The target was a DUF4440 domain-containing protein.

Target sequence: MLTAKRAAVASTLLILGFITGLGARLPGQGKRDPTLEQLAREFAAAYTARDASKVAAFYADRAVVMPPDMPMVQGRENIEAYYLQGFAQSEGTLRLQPMESVIAGSSAYEAGTSSLVSVRGTGESAGKYVVVYERVRNEWKIVYDIFNNDPPVSR

Starting nanobody sequence: QVQLQESGGGLVQAGGSLRLSCAASGSIFPISRMDWDRQAPGKQRELVATINYAGIAKYADSVKGRFTISRDNAKNTVYLQMNSLKPEDTAVYYCNAEQYIYPYDVLDYWGQGTQVTVSS

Predicted complex (target, then binder):
Amino acid sequence: MLTAKRAAVASTLLILGFITGLGARLPGQGKRDPTLEQLAREFAAAYTARDASKVAAFYADRAVVMPPDMPMVQGRENIEAYYLQGFAQSEGTLRLQPMESVIAGSSAYEAGTSSLVSVRGTGESAGKYVVVYERVRNEWKIVYDIFNNDPPVSR
Amino acid sequence: QVQLQESGGGLVQAGGSLRLSCAASGSIFPISRMDWDRQAPGKQRELVATINYAGIAKYADSVKGRFTISRDNAKNTVYLQMNSLKPEDTAVYYCNAEQYIYPYDVLDYWGQGTQVTVSS
């Protein structure tokens, strides 16, 4: 078949010598989908701005957030309230570092690490997450979001 | 927003008992870890007892067997039952609570403290 669809914008198609179709990954490189990486950047920006409504809009109507050491937060309205309450006393820049992000049909997932860089206090918090997306009316919406913190650096 | 209020402190004779309470108000979501710390005059603040949401407790060696931490998750309230009190237990007791909102964002709340004085 001579007419393959254009490969993703990835430089490998433009470089031609690296389009192997083998699925092999270079050492230290995870599978990362550019669309999901853009969503992660937009989420981090909305979070950093402490815009609870905008953060909640990333979630599906019946999404579930799974914080450590407490019950799940179910539904977009409750998720917005959850972020709104927390943002009253939260500060700093959220950084997300996807390790892997994959689209599989109408589902997708991303796993990664995150950090919060404080501007008022000392130190930087570290943790990790997995989010699951579903395609809803041609948009990717978070349906499950689980996270927990790394232990603090020893003194 | 979220505020912690301690109560139950006071003056008691050695060998006596007190029960401290700390209620978290202004939160529409459960509080995660809750702790009791204390600070005696001229000393550093120290952890006394900690309890997670599931009710798993840990204690400082100095109070183990005499103090019991417990919680009522429906009321966002933590308790410290202090038995067999010693003069060395004299301190201001502080309630501390943690709440998570996203990876790496842990909110930390402190109460004003309640005085416990154990006379010999």

All structures and binding outcomes here were predicted, and none was measured by experiment.

For the binder in complex with the target, the first mutant, S27R with I101H, was predicted to reduce affinity greatly. In the starting binder, S27 hydrogen-bonded to target Q85, and I101 in CDR3 lay against target Y47, G86 and F87. The mutant could not be placed reliably, so its contacts were unknown. A polar histidine may have suited that aromatic patch poorly, but either mutation could have been responsible.

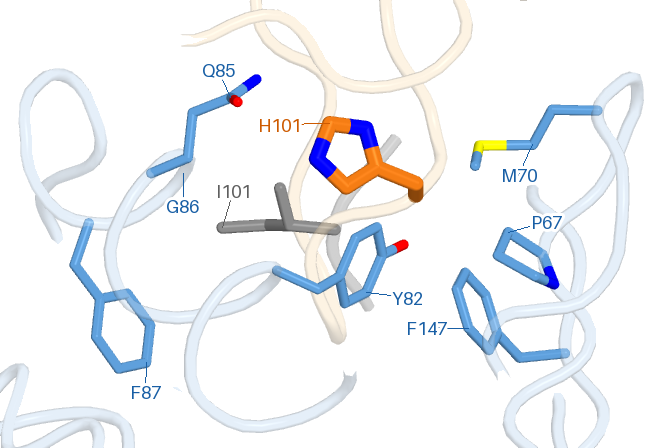
I101H laid onto the earlier design's pose, with the old side chain gray, the new one orange, and target residues including Y82, G86 and F87 blue. Only one of the repeated predictions is pictured each time, with dashes for its possible hydrogen bonds; the text goes by what most predictions agree on, which may be fewer bonds.

The Y102G, V106A mutant had a higher predicted affinity than the starting design and became the running best. Binder Y102 had reached among target F43, Y47, Y83, L94, L96 and F147; glycine instead made a backbone hydrogen bond to target Y82. Nearby, binder Y104 gained contact with target L96 and Y129, suggesting that CDR3 had resettled. Binder position 106 only grazed target N149 before and after, though the two mutations' effects were not separated.

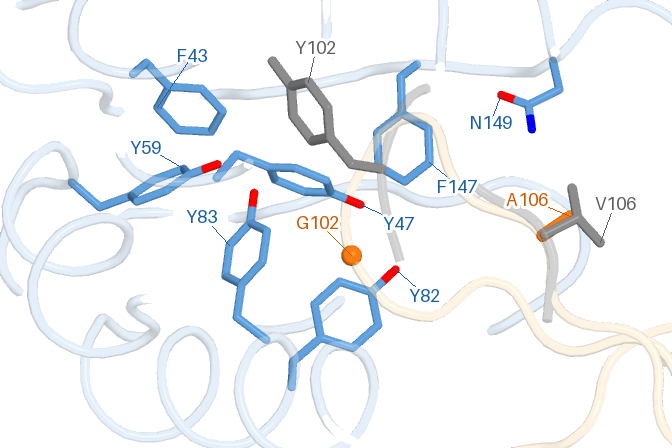
Y102G and V106A near target F43, Y47, Y82, Y83, F147 and N149.

Introducing I28W brought a decline in predicted binding. This CDR1 position kept its backbone hydrogen bond to target Q85, and tryptophan added packing against target A81, L84 and Q85, while binder P30 lost touch with target M70. The large ring may have shifted the loop at a cost that the extra packing did not repay.

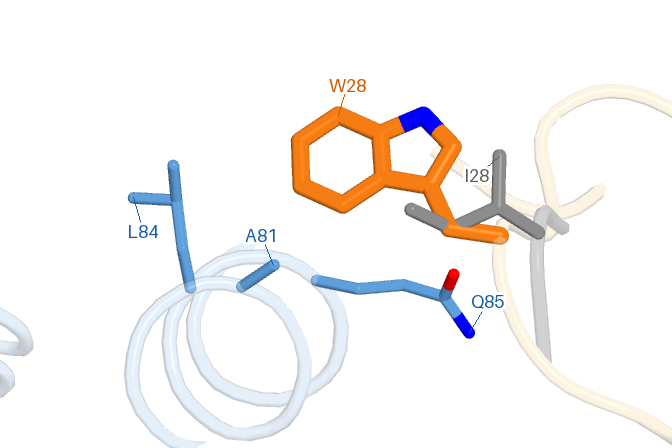
I28W beside target A81, L84 and Q85.

After Y104G, the computed affinity was much higher, and this mutant became the running best. The tyrosine had rested against target F43, L94, L96, S114 and Y129, partly where binder Y102 once sat. Glycine exchanged that packing for backbone hydrogen bonds to target S125 and N149, while binder Y100 gained contact with target F147. Removing the ring probably let the main chain approach and pair with the target.

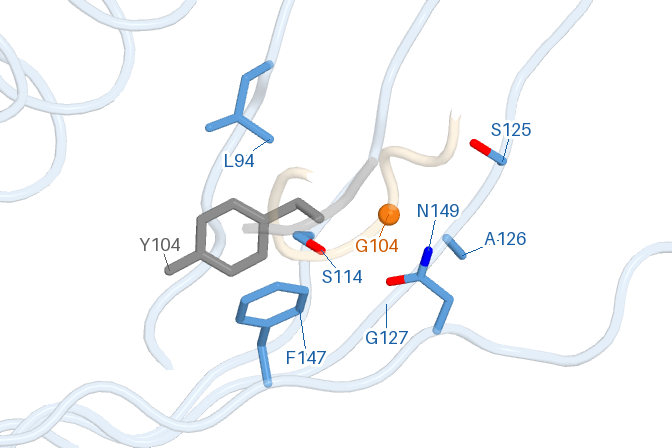
Y104G with target L94, S114, S125, F147 and N149.

The combination of S27N, Y53F and G102S was modelled as strongly affinity-reducing. In the running best, S27 bonded to target Q85, Y53 in CDR2 covered target D69, M70 and P71, and G102 made a backbone hydrogen bond to target Y47. No dependable complex emerged for the mutant, so contacts could not explain the loss.

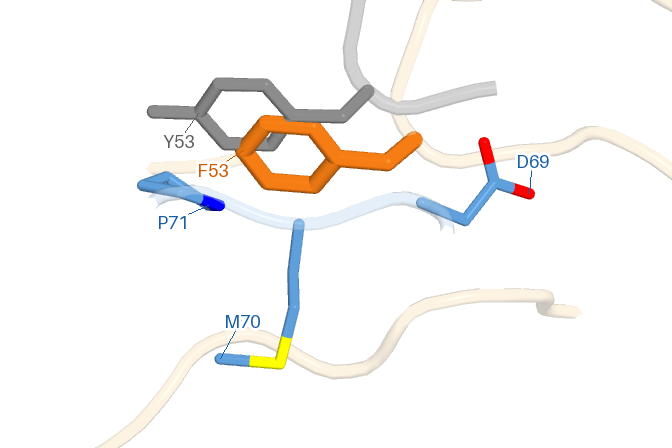
Y53F near target D69, M70 and P71.

Compared with the running best, the F29W, I101P, G102S mutant had a far lower predicted affinity. Binder W29 retained target V73 and Y82 but traded A81 for N78, and binder S102 hydrogen-bonded to target Y47. Whereas binder I101 had packed against target Y47, Y83, G86 and F87, proline merely brushed that region. Losing this hydrophobic contact was a plausible cause, although it was not isolated.

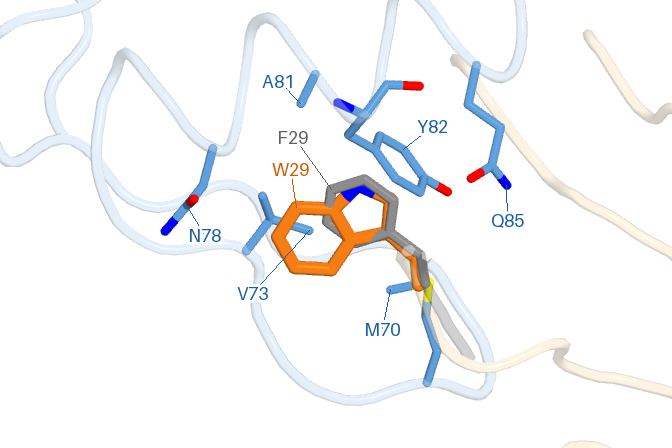
F29W among target V73, N78, A81 and Y82.

Introducing S32A, E98R and I101L improved predicted binding, and all three were carried into the running best. Binder A32 gave up serine's hydrogen bond to the target D69 backbone but touched both D69 and M70, and neighbouring binder R33 formed a salt bridge with that aspartate. Binder L101 kept isoleucine's partners and added target Y82. Position 98 made no lasting target contact with either side chain. Charge pairing and a better hydrophobic fit may both have helped, but no single mutation could be credited.

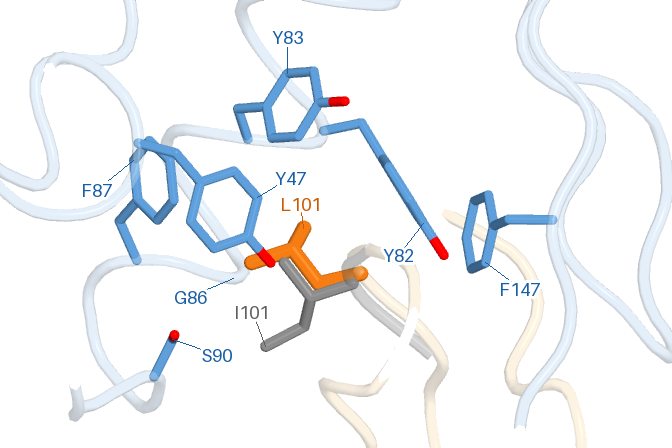
I101L among target Y47, Y82, Y83, G86 and F87.

After F29E and P30S, the expected affinity was much lower. Binder F29 had lain against target A81 and Y82, and binder P30 against target P71. Glutamate only skimmed target M70, while serine bonded to target Q85, and binder I28 lost its bond to that glutamine. Placing charged and polar groups on a largely nonpolar surface probably disrupted the seating of CDR1.

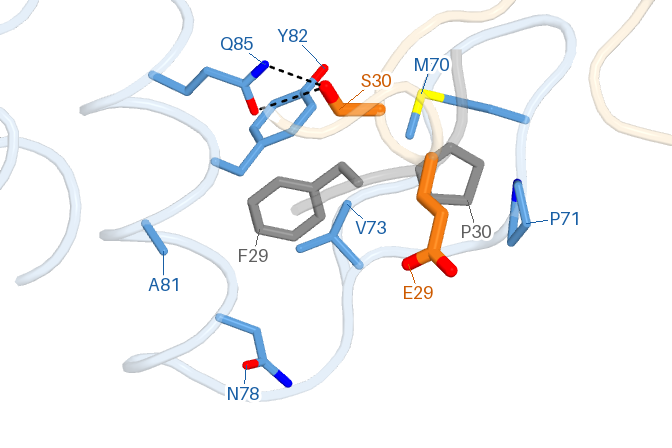
F29E and P30S with target M70, P71, A81, Y82 and Q85.

In the modelled complex, Y53I alone was a strongly affinity-reducing mutation. Tyrosine had spanned target M70 and P71, but isoleucine reached only P71. The salt bridge from binder R33 to target D69 also disappeared. A shorter, branched side chain apparently could not support this target loop as the broad ring had.

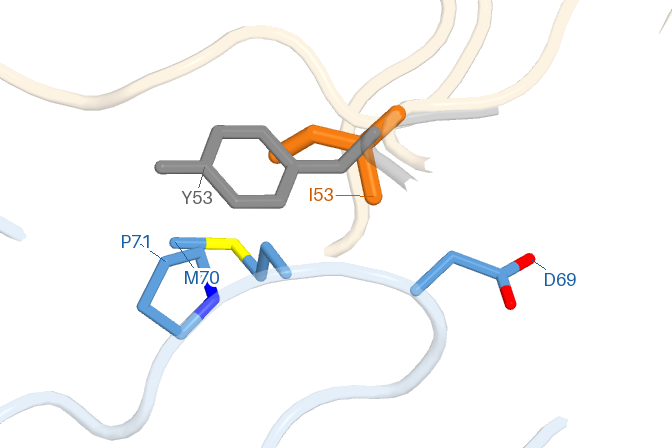
Y53I beside target D69, M70 and P71.

The F29I mutant's predicted affinity was lower than that of the running best. Isoleucine kept contact with target Y82 but exchanged A81 for Q85. Binder R33 again lost its salt bridge, and binder Y53 slipped off target M70. Hydrophobicity alone therefore seemed insufficient at position 29, where the shape of phenylalanine probably mattered too.

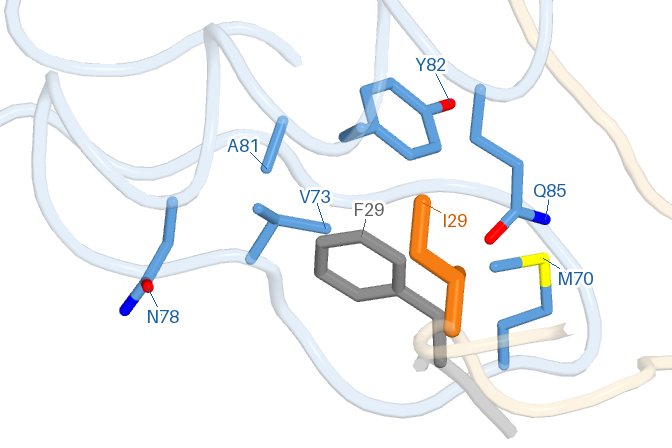
F29I near target M70, A81, Y82 and Q85.

Introducing Y53L and A106L led to a decline in computed binding. Binder L53 held target M70 but lost P71, the reverse of isoleucine, while position 106 still scarcely met target N149. Neither aliphatic replacement at position 53 covered both of tyrosine's partners, which may explain the decline, although A106L could have contributed.

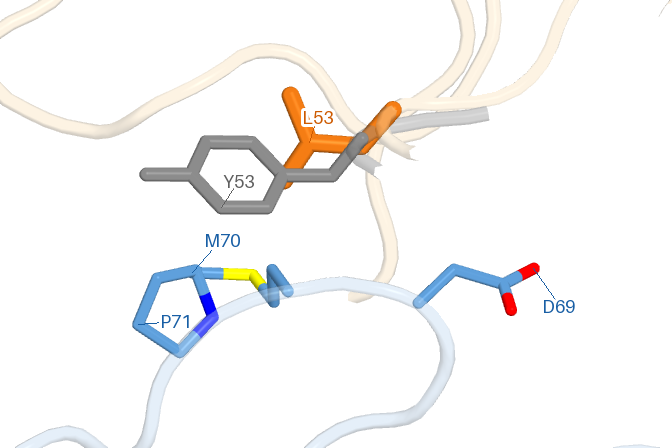
Y53L with target D69, M70 and P71.

After D108S, the predicted affinity was about the same, and the running best kept its aspartate. Both residues hydrogen-bonded to target Q89 through the backbone, so the side chain at this CDR3 position appeared to matter little.

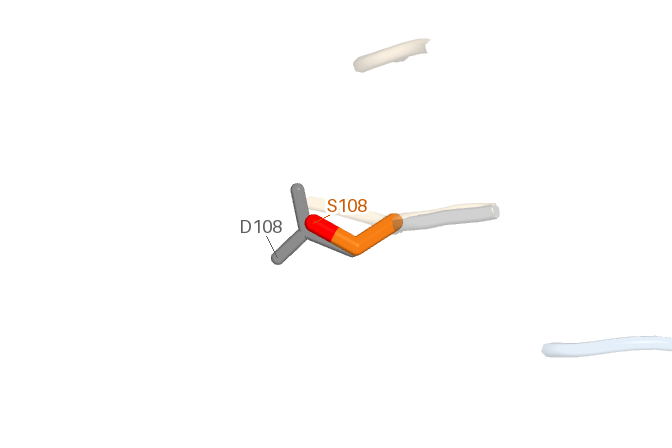
D108S, with no target residue close enough to be drawn.

Together, Q99S, Y100E and G102M were predicted to reduce affinity sharply. Binder S99 lost glutamine's contact with target Y82. Binder E100 kept its contact with target P68 and its backbone bond to Y82, but traded packing on target F147 for contact and a hydrogen bond with N149. Binder M102 reached target F43, Y47 and L94 without glycine's backbone bond to Y47. Restoring bulk there may have undone the earlier gain, though the other mutations also removed packing.

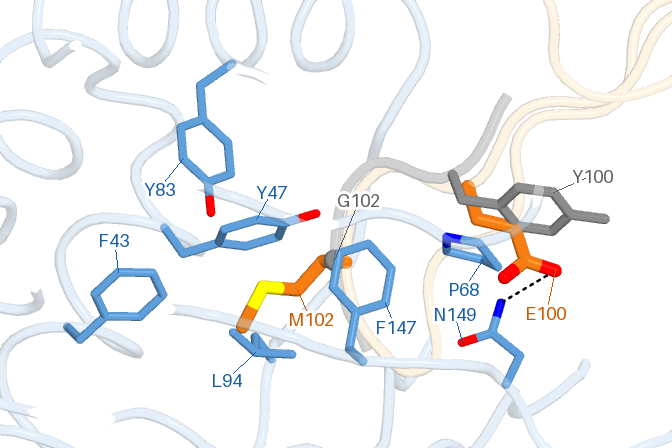
Y100E and G102M among target F43, Y47, P68, L94, F147 and N149.

The modelled affinity of the Y53F, P103L mutant fell far below that of the running best. Lacking the hydroxyl, binder F53 touched target P71 but no longer M70. Binder P103 had fitted against target S114, G127, Y129 and F147; leucine kept the backbone bond to S114 but left G127 and F147 for L94 and L96. Either altered fit could have accounted for the loss.

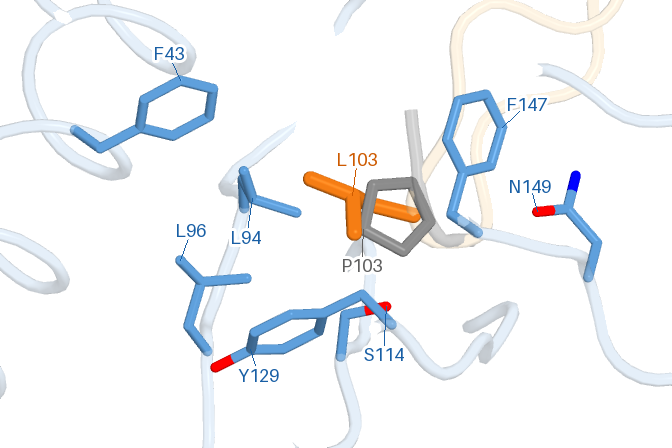
P103L near target L94, L96, S114, Y129 and F147.

Introducing P103N by itself produced a large decline in predicted binding. Like leucine, asparagine kept the backbone bond to target S114 and turned toward L94 and L96, giving up proline's packing. Binder Y100 also lost target F147, and binder G102 lost its bond to target Y47. Both replacements were consistent with proline's rigid ring holding CDR3 in a favorable shape.

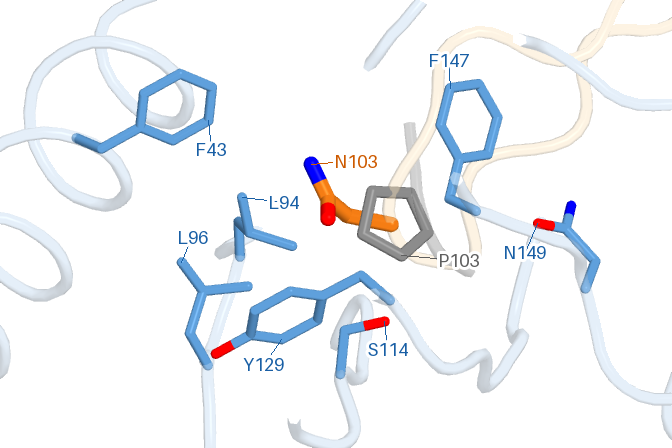
P103N with target L94, L96, S114, Y129 and F147.

The best design overall carried S32A, E98R, I101L, Y102G, Y104G and V106A. Its interface was modelled with confidence, and it was predicted to bind far better than the starting nanobody.

Final sequence: QVQLQESGGGLVQAGGSLRLSCAASGSIFPIARMDWDRQAPGKQRELVATINYAGIAKYADSVKGRFTISRDNAKNTVYLQMNSLKPEDTAVYYCNARQYLGPGDALDYWGQGTQVTVSS

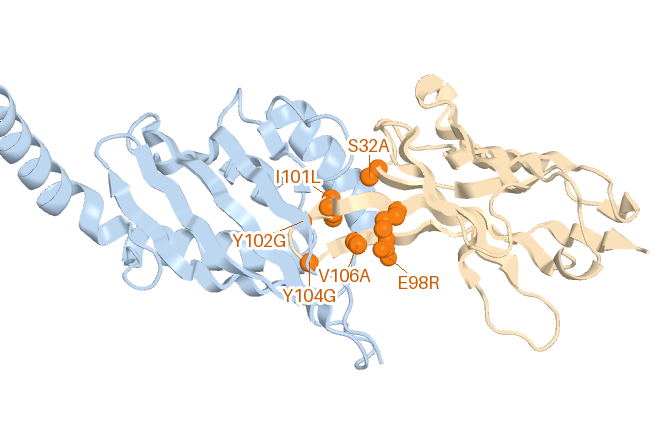
The whole final complex, with the target pale blue, the binder pale orange, and side chains that differ from the start as orange spheres.

For this target, the predictions favored a compact G102, P103, G104 turn in the binder's CDR3, making backbone hydrogen bonds to target Y47, S114 and N149. Beside it, the preferred design placed hydrophobic L101 among target Y47, Y82, Y83 and F87, aromatic Y100 against target P68 and F147, and polar D105, which was never varied, against target Y47 and S90. Elsewhere, the predictions favored phenylalanine at binder position 29 against target A81 and Y82, tyrosine at 53 across target M70 and P71, and a small residue at 32 alongside an R33 paired with target D69. They disfavored bulky side chains at binder positions 102 and 104, replacement of P103, aliphatic substitutes at 29 and 53, tryptophan at 28, and combinations that put glutamate at 29 or 100, or histidine or proline at 101.